Scientist: The target is the ABC-type transporter Mla MlaB component from Acidobacteriaceae: MLKIERSSDGNVTTLHLIGRLQEEHIPELIREIEKSGSVIQISMAEVDLVDLAGIRFLARCRSEGIPLLNSSQYITEWIDKELL

The starting nanobody is: DVQLVESGGGLVNPGGSLRLSCAASGRTSSIKAMGWFRQAPGKEREFVVAIKRDGSTEDAVSLEGRFTISRDNAKNTVYLQINSLRPEDTAVYYCASSRTGLGFYGGYAETLEYWGQGTLVTVSS

Modelled complex:
């Protein structure tokens, strides 16, 4: 299960991912990113699990200039291996 | 906010080529990516190819390089060149646009903001 919470300091919007990021959650995450009219970043601090589709999507987000905050070393290394 | 108009569809013989156009109007400065999906009779809409404002492209692996996208930034228009047409390429081709481009990656059509009405390509058997 994934929950997405949004916070903003007026300049940067942070999407806080909570729980498990799996393929079925990617459309919802895309829609949340697309709602933002400001610079966006993604917090991974409360992410328990990411599947392969999620890793590939996060790699794409990073390549598009969306920062991934608080990503574990394991997830970061996996993203690096899936470069898109 | 954004309107997309496709053109260039029609009937073509196997092995032929066709060039589709998609012109964007309205708030085009917000568009980061434009691209194409297609829907064959009885099938789900599938990703074909997309191009970002910086010229980089993404295409569906299964299309074997037969589909080439290009962009005329001055006209806010993208073109889809379809070569070596096969009967299985028969479909309605839809243009779409996105502020982030993310929905094209992985073929998440339900996330794309703006769509054209579609243009039919028929490859005779």
């Amino acid at each position: 299960m994934l929950k997405i919470e949004r916070s903003s300091d007026g300049n940067v919007t942070t999407l806080h991912l909570i729980g498990r990021l799996q393929e079925e959650h990617i459309p919802e995450l895309i829609r949340e990113i697309e709602k933002s009219g400001s610079v966006i970043q993604i917090s991974m601090a409360e992410v328990d699990l990411v599947d392969l589709a999620g890793i590939r999507f996060l790699a794409r987000c990073r390549s598009e200039g969306i920062p991934l905050l608080n990503s574990s070393q394991y997830i970061t290394e996996w993203i690096d291996k899936e470069l898109l | 906010d954004v309107q997309l108009v496709e053109s260039g569809g029609g009937l073509v013989n196997p092995g032929g080529s066709l060039r589709l156009s998609c012109a964007a109007s309205g708030r085009t400065s917000s568009i980061k990516a434009m691209g194409w999906f297609r829907q064959a009779p009885g099938k789900e809409r599938e990703f074909v190819v997309a191009i970002k404002r910086d010229g980089s492209t993404e295409d569906a692996v299964s299309l074997e390089g037969r589909f080439t996208i290009s962009r005329d930034n001055a006209k806010n228009t993208v073109y889809l060149q379809i070569n070596s047409l096969r009967p299985e390429d028969t479909a309605v081709y839809y243009c779409a646009s996105s502020r982030t481009g993310l929905g094209f990656y992985g073929g998440y059509a339900e996330t794309l903001e703006y769509w054209g009405q579609g243009t039919l390509v028929t490859v005779s058997s």

Numbering each chain sequentially, how does it sit?

Colleague: Mostly through CDR3, against target helices. Binder L102, Y105 and Y108 cover a hydrophobic patch around target I30 and F57, while S98 and T100 hydrogen-bond to target E34. Salt bridges join binder K32 and K52 to target E64, and binder E58 to target R60. These structures and all changes in binding are predictions, not measurements.

Scientist: Predict the consequence of the binder replacement K52S for target engagement.

Colleague: Probably no change, so the start remains our reference. This CDR2 position gives up its salt bridge to target E64 and gains nothing steady, suggesting the bridge contributes little.

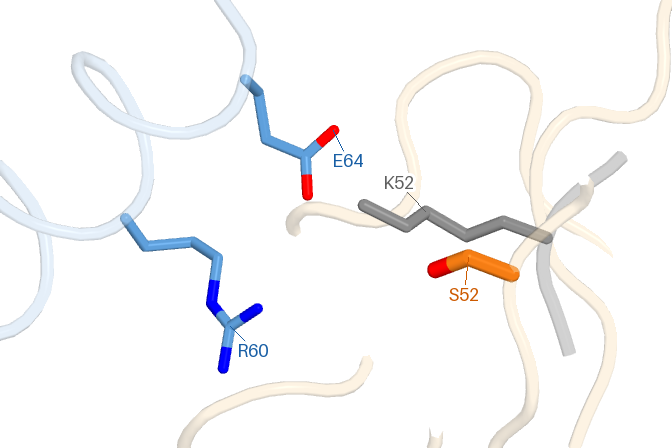
K52S near target R60 and E64, with the old side chain gray, the new one orange and target residues blue. In every panel, a dashed line is a polar contact in that particular model; the text counts only contacts that most of the models share.

Scientist: Would the S56G, G106F variant bind less well than the reference?

Colleague: No, it is predicted to bind better and becomes the reference. In CDR3, F106 reaches target I30, F57 and R60, where glycine has no steady contact. CDR2 position 56 stays off the target. Added hydrophobic burial may help, though neither replacement is isolated.

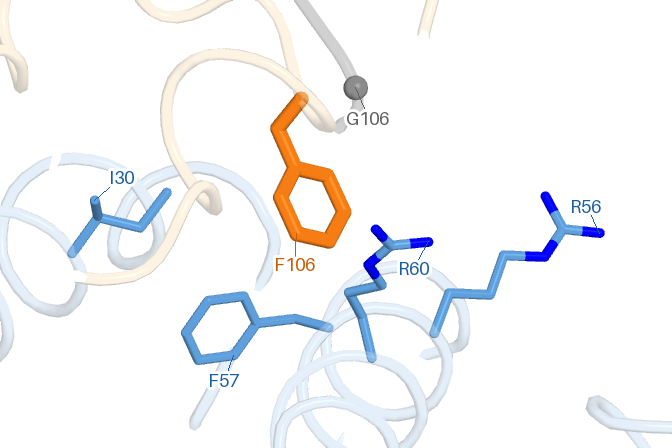
G106F near target I30, R56, F57 and R60.

Scientist: Report the expected binding outcome of Y105F.

Colleague: Likely impaired, so the reference stays. Without its hydroxyl, the ring leaves target R60 for I30, I33, E34 and F57. The pose shifts, bringing binder F104 against target F57 and R60 but breaking the bonds between binder K32 and target E64. That loss may outweigh the gains here.

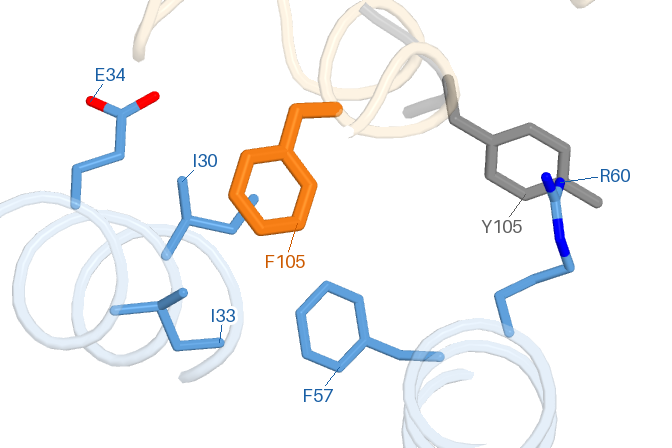
Y105F among target I30, I33, E34, F57 and R60.

Scientist: Predict what T100S, G103L and Y105F together do to engagement.

Colleague: Probably stronger engagement, and all three carry forward. The pose shifts as with Y105F alone. S100 keeps threonine's hydrogen bonds to target E34, and L103 has no steady contact where glycine grazes target I30. T100S, G103L or both make the difference, but the contacts don't show how.

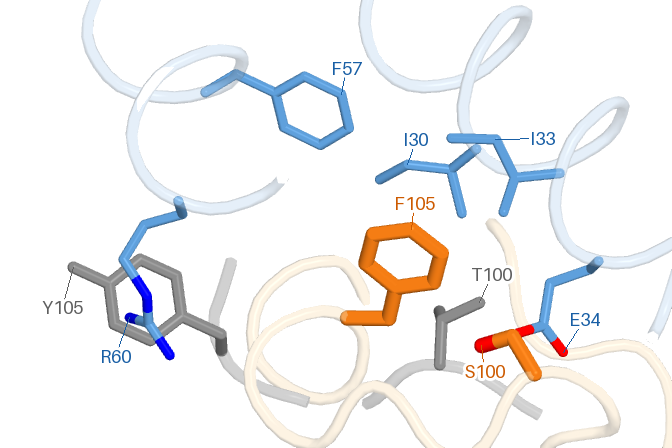
T100S and Y105F near target I30, I33, E34 and F57.

Scientist: Would K32L, L102Y and F105L together bind less well?

Colleague: Yes, far less well in the prediction. L32, in CDR1, meets target S38, and Y102 moves from target E64 to I33, I40 and I66. But L105 retains only target I30, and the salt bridges of binder K52 and E58 disappear. The blame can't be divided.

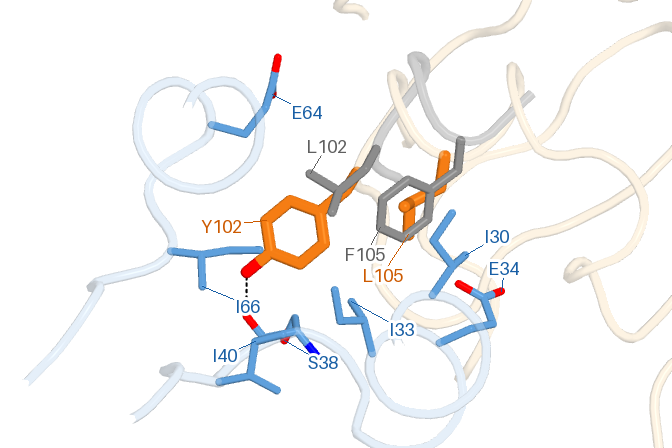
L102Y and F105L near target I30, I33, S38, I40 and I66.

Scientist: Report the expected outcome of K32I, F105G and T111Q.

Colleague: Likely greatly impaired, with no reliable pose to read. Glycine removes the F105 ring from the hydrophobic patch, and glutamine may crowd target P27 and I30, where T111 rests.

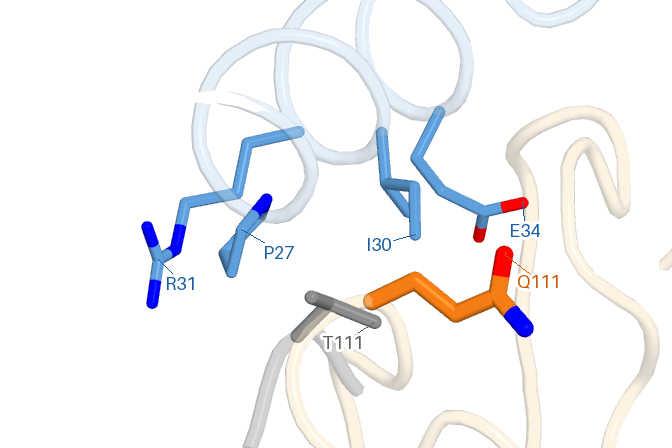
T111Q laid onto the earlier design's pose, beside target P27, I30, R31 and E34.

Scientist: Predict the consequence of D54S, F105L and A109P.

Colleague: Probably weaker engagement. Binder positions 54 and 109 make no steady contact before or after. L105 keeps target I30, E34 and F57 but loses I33, so leucine may fill the patch less well, although the other replacements could contribute.

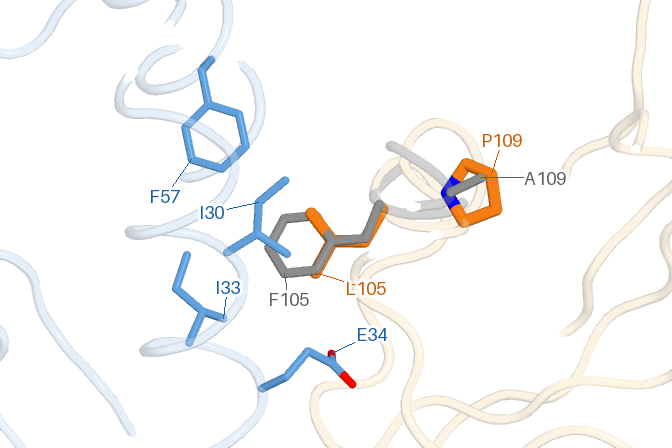
F105L and A109P with target I30, I33, E34 and F57.

Scientist: Would the F104A, L112I variant bind less well?

Colleague: Yes, predicted binding is far poorer, and its placement is uncertain. F104 lies against target F57, R60, C61 and E64, whereas L112 has no steady contact, so losing the ring is the likelier cause.

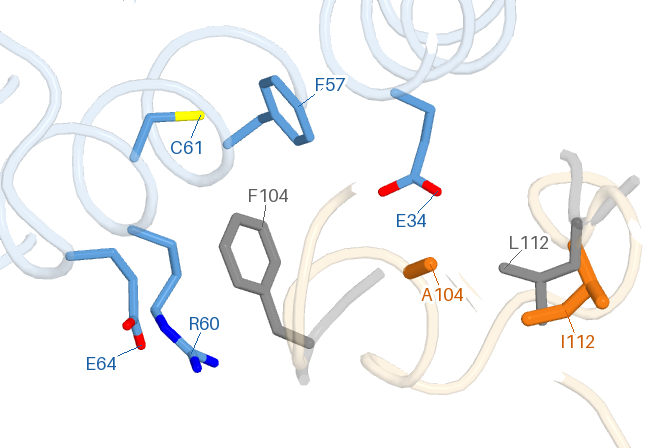
F104A and L112I laid onto the earlier design's pose, with target E34, F57, R60, C61 and E64.

Scientist: What outcome is expected for S100R with Y108M?

Colleague: Likely severely impaired, without a dependable pose. Bulky arginine may disrupt serine's hydrogen bonding to target E34, while flexible methionine replaces a ring covering target I26, I30 and F57. Either could be costly.

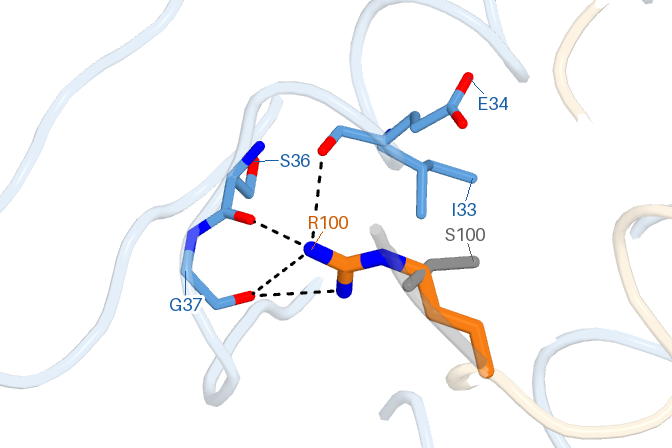
S100R near target I33, E34, S36 and G37.

Scientist: Predict the consequence of L102Y alone.

Colleague: Probably stronger engagement, making this the reference. Leucine contacts only target E64, while tyrosine also reaches I33 and I66. That broader packing seems to outweigh the lost backbone hydrogen bonds from binder R99 and S100 to target E34. The earlier setback therefore probably involves its companions, K32L and F105L.

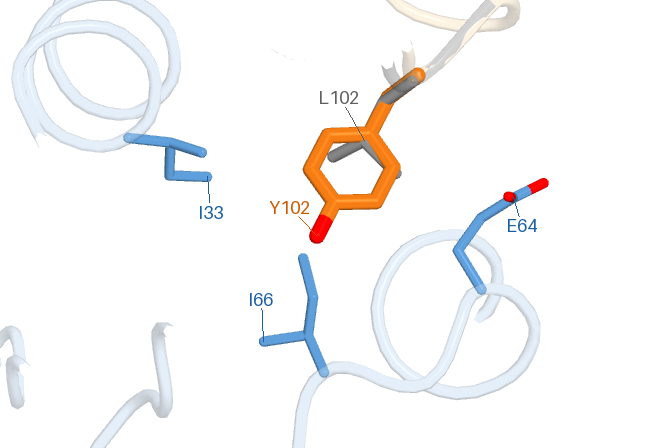
L102Y beside target I33, E64 and I66.

Scientist: Would K52S with T111G bind less well?

Colleague: No, it is expected to bind better, and both carry forward. The salt bridge to target E64 goes, and G111 only brushes target P27 and I30, where threonine packs. However, backbone hydrogen bonds return between binder R99 and S100 and target E34, and one forms between binder E110 and target R31. Glycine may let the loop settle closer, but K52S is tested alone only in the starting pose, so credit is uncertain.

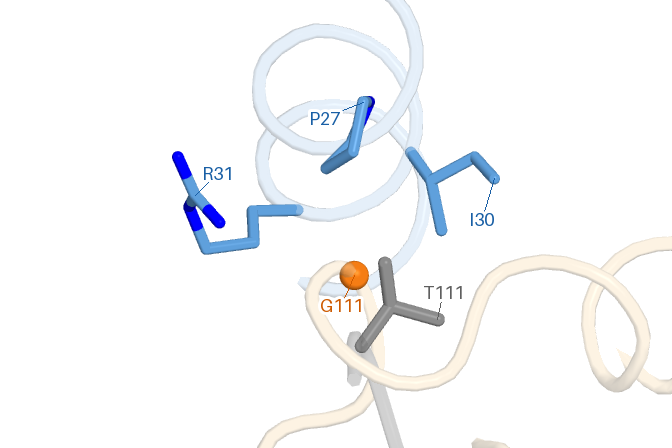
T111G beside target P27, I30 and R31.

Scientist: Report the expected outcome of R99D with F104Y.

Colleague: Likely greatly impaired, and no trustworthy pose emerges. Aspartate brings negative charge near target E34, the backbone partner of R99, and a hydroxyl may fit poorly where F104 meets target F57 and C61.

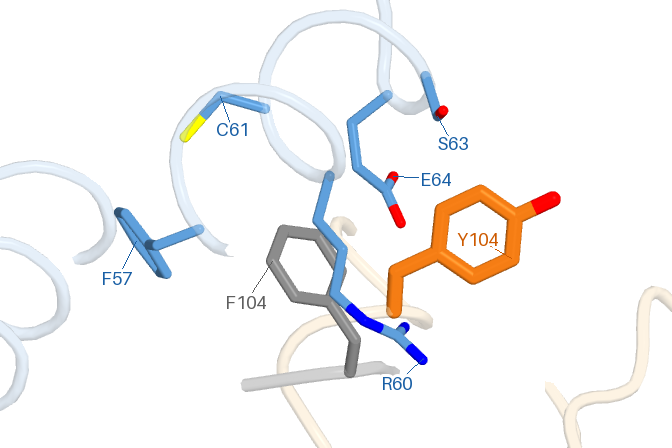
F104Y near target F57, R60, C61, S63 and E64.

Scientist: Predict how R99I with Y102V affects engagement.

Colleague: Probably much weaker engagement. I99 keeps the backbone bond to target E34 and adds packing there, but binder S100 loses its own backbone bond. V102 no longer reaches target I33 or I66, which suggests valine is too short.

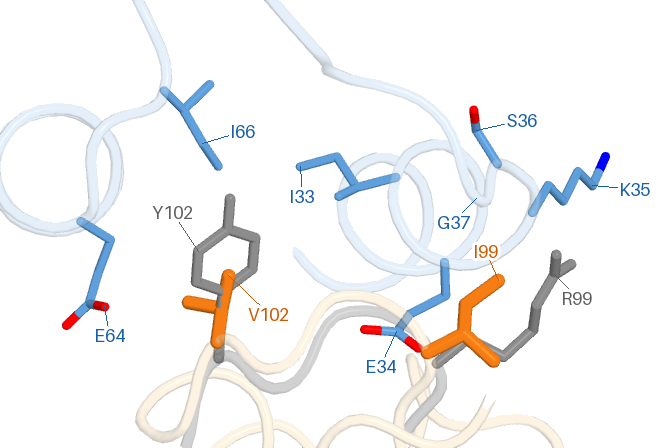
R99I and Y102V near target I33, E34, E64 and I66.

Scientist: Would the Y102L, F106Y, G111T variant bind less well?

Colleague: Yes, far less well by prediction, with no convincing placement. F106 has no steady contact in the current reference, so suspicion falls more on losing the Y102 ring and restoring bulk at 111, though nothing separates the three.

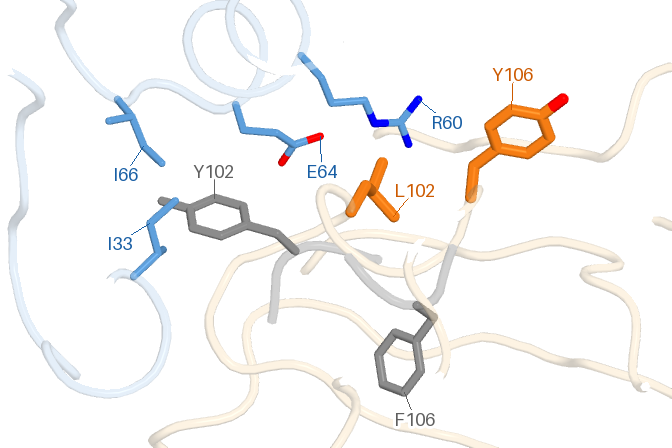
Y102L and F106Y with target I33, R60, E64 and I66.

Scientist: Report the expected outcome of Y102E.

Colleague: Likely severely impaired. Contact with target I33 and I66 vanishes, and the new carboxylate sits against target E64. Lost burial and charge repulsion plausibly add up.

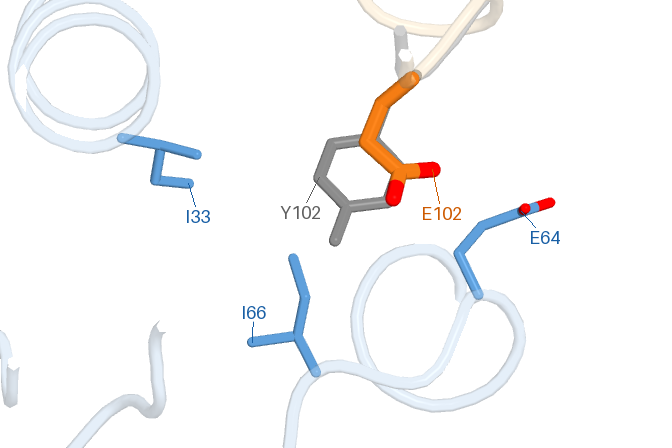
Y102E beside target I33, E64 and I66.

Scientist: Predict the consequence of S100E.

Colleague: Probably weaker engagement. Glutamate rests against target I33 and E34 and keeps the backbone bond, but loses serine's side-chain hydrogen bond to E34. A hydroxyl can donate to that carboxylate, whereas another carboxylate normally cannot.

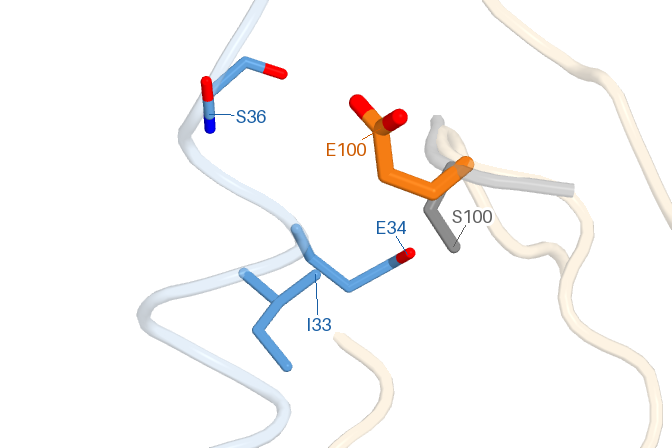
S100E near target I33, E34 and S36.

Scientist: Would F105Y with G111T bind less well?

Colleague: Yes, modelled binding is far poorer, and the pose is unresolved. Tyrosine could push a hydroxyl into the patch F105 covers, and threonine could hold the loop away from target P27 and I30.

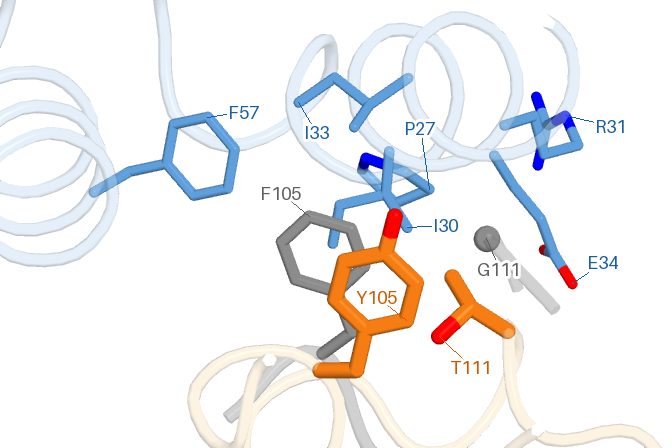
F105Y and G111T near target P27, I30, I33, E34 and F57.

Scientist: Which design is best overall?

Colleague: The one carrying K52S, S56G, T100S, L102Y, G103L, Y105F, G106F and T111G: DVQLVESGGGLVNPGGSLRLSCAASGRTSSIKAMGWFRQAPGKEREFVVAISRDGGTEDAVSLEGRFTISRDNAKNTVYLQINSLRPEDTAVYYCASSRSGYLFFFGYAEGLEYWGQGTLVTVSS

It is predicted to bind far better than the start, with a confidently modelled interface.

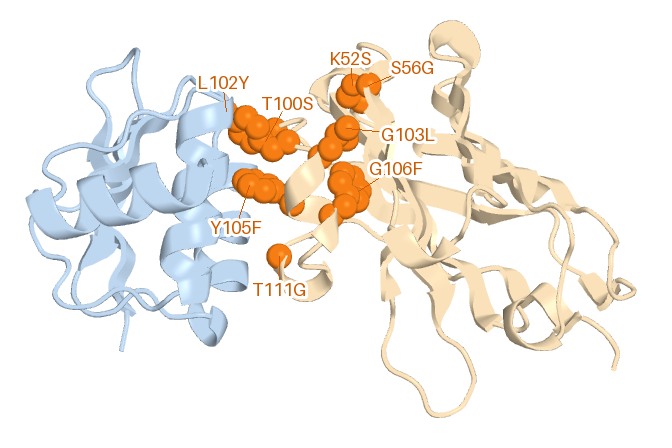
The final complex, with the target pale blue, the binder pale orange and side chains that differ from the start as orange spheres.

Scientist: What does this target want from a binder?

Colleague: The predictions favor CDR3 aromatics spread over its hydrophobic surface: Y102 on target I33 and I66, F104 on target F57 and C61, F105 on target I30, I33 and F57, and Y108 on target I26 and I30. Context matters, since Y105F brings a gain only alongside T100S and G103L.

Around those rings, they favor small hydrogen-bond donors at binder 98 and 100 facing target E34, and probably glycine at 111. Binder E58 keeps its salt bridge to target R60, while that of K52 appears dispensable. They disfavor acidic side chains near target E34 or E64, and variants that shrink the rings or add hydroxyls at 104 or 105, although most of that ring evidence comes from combined replacements.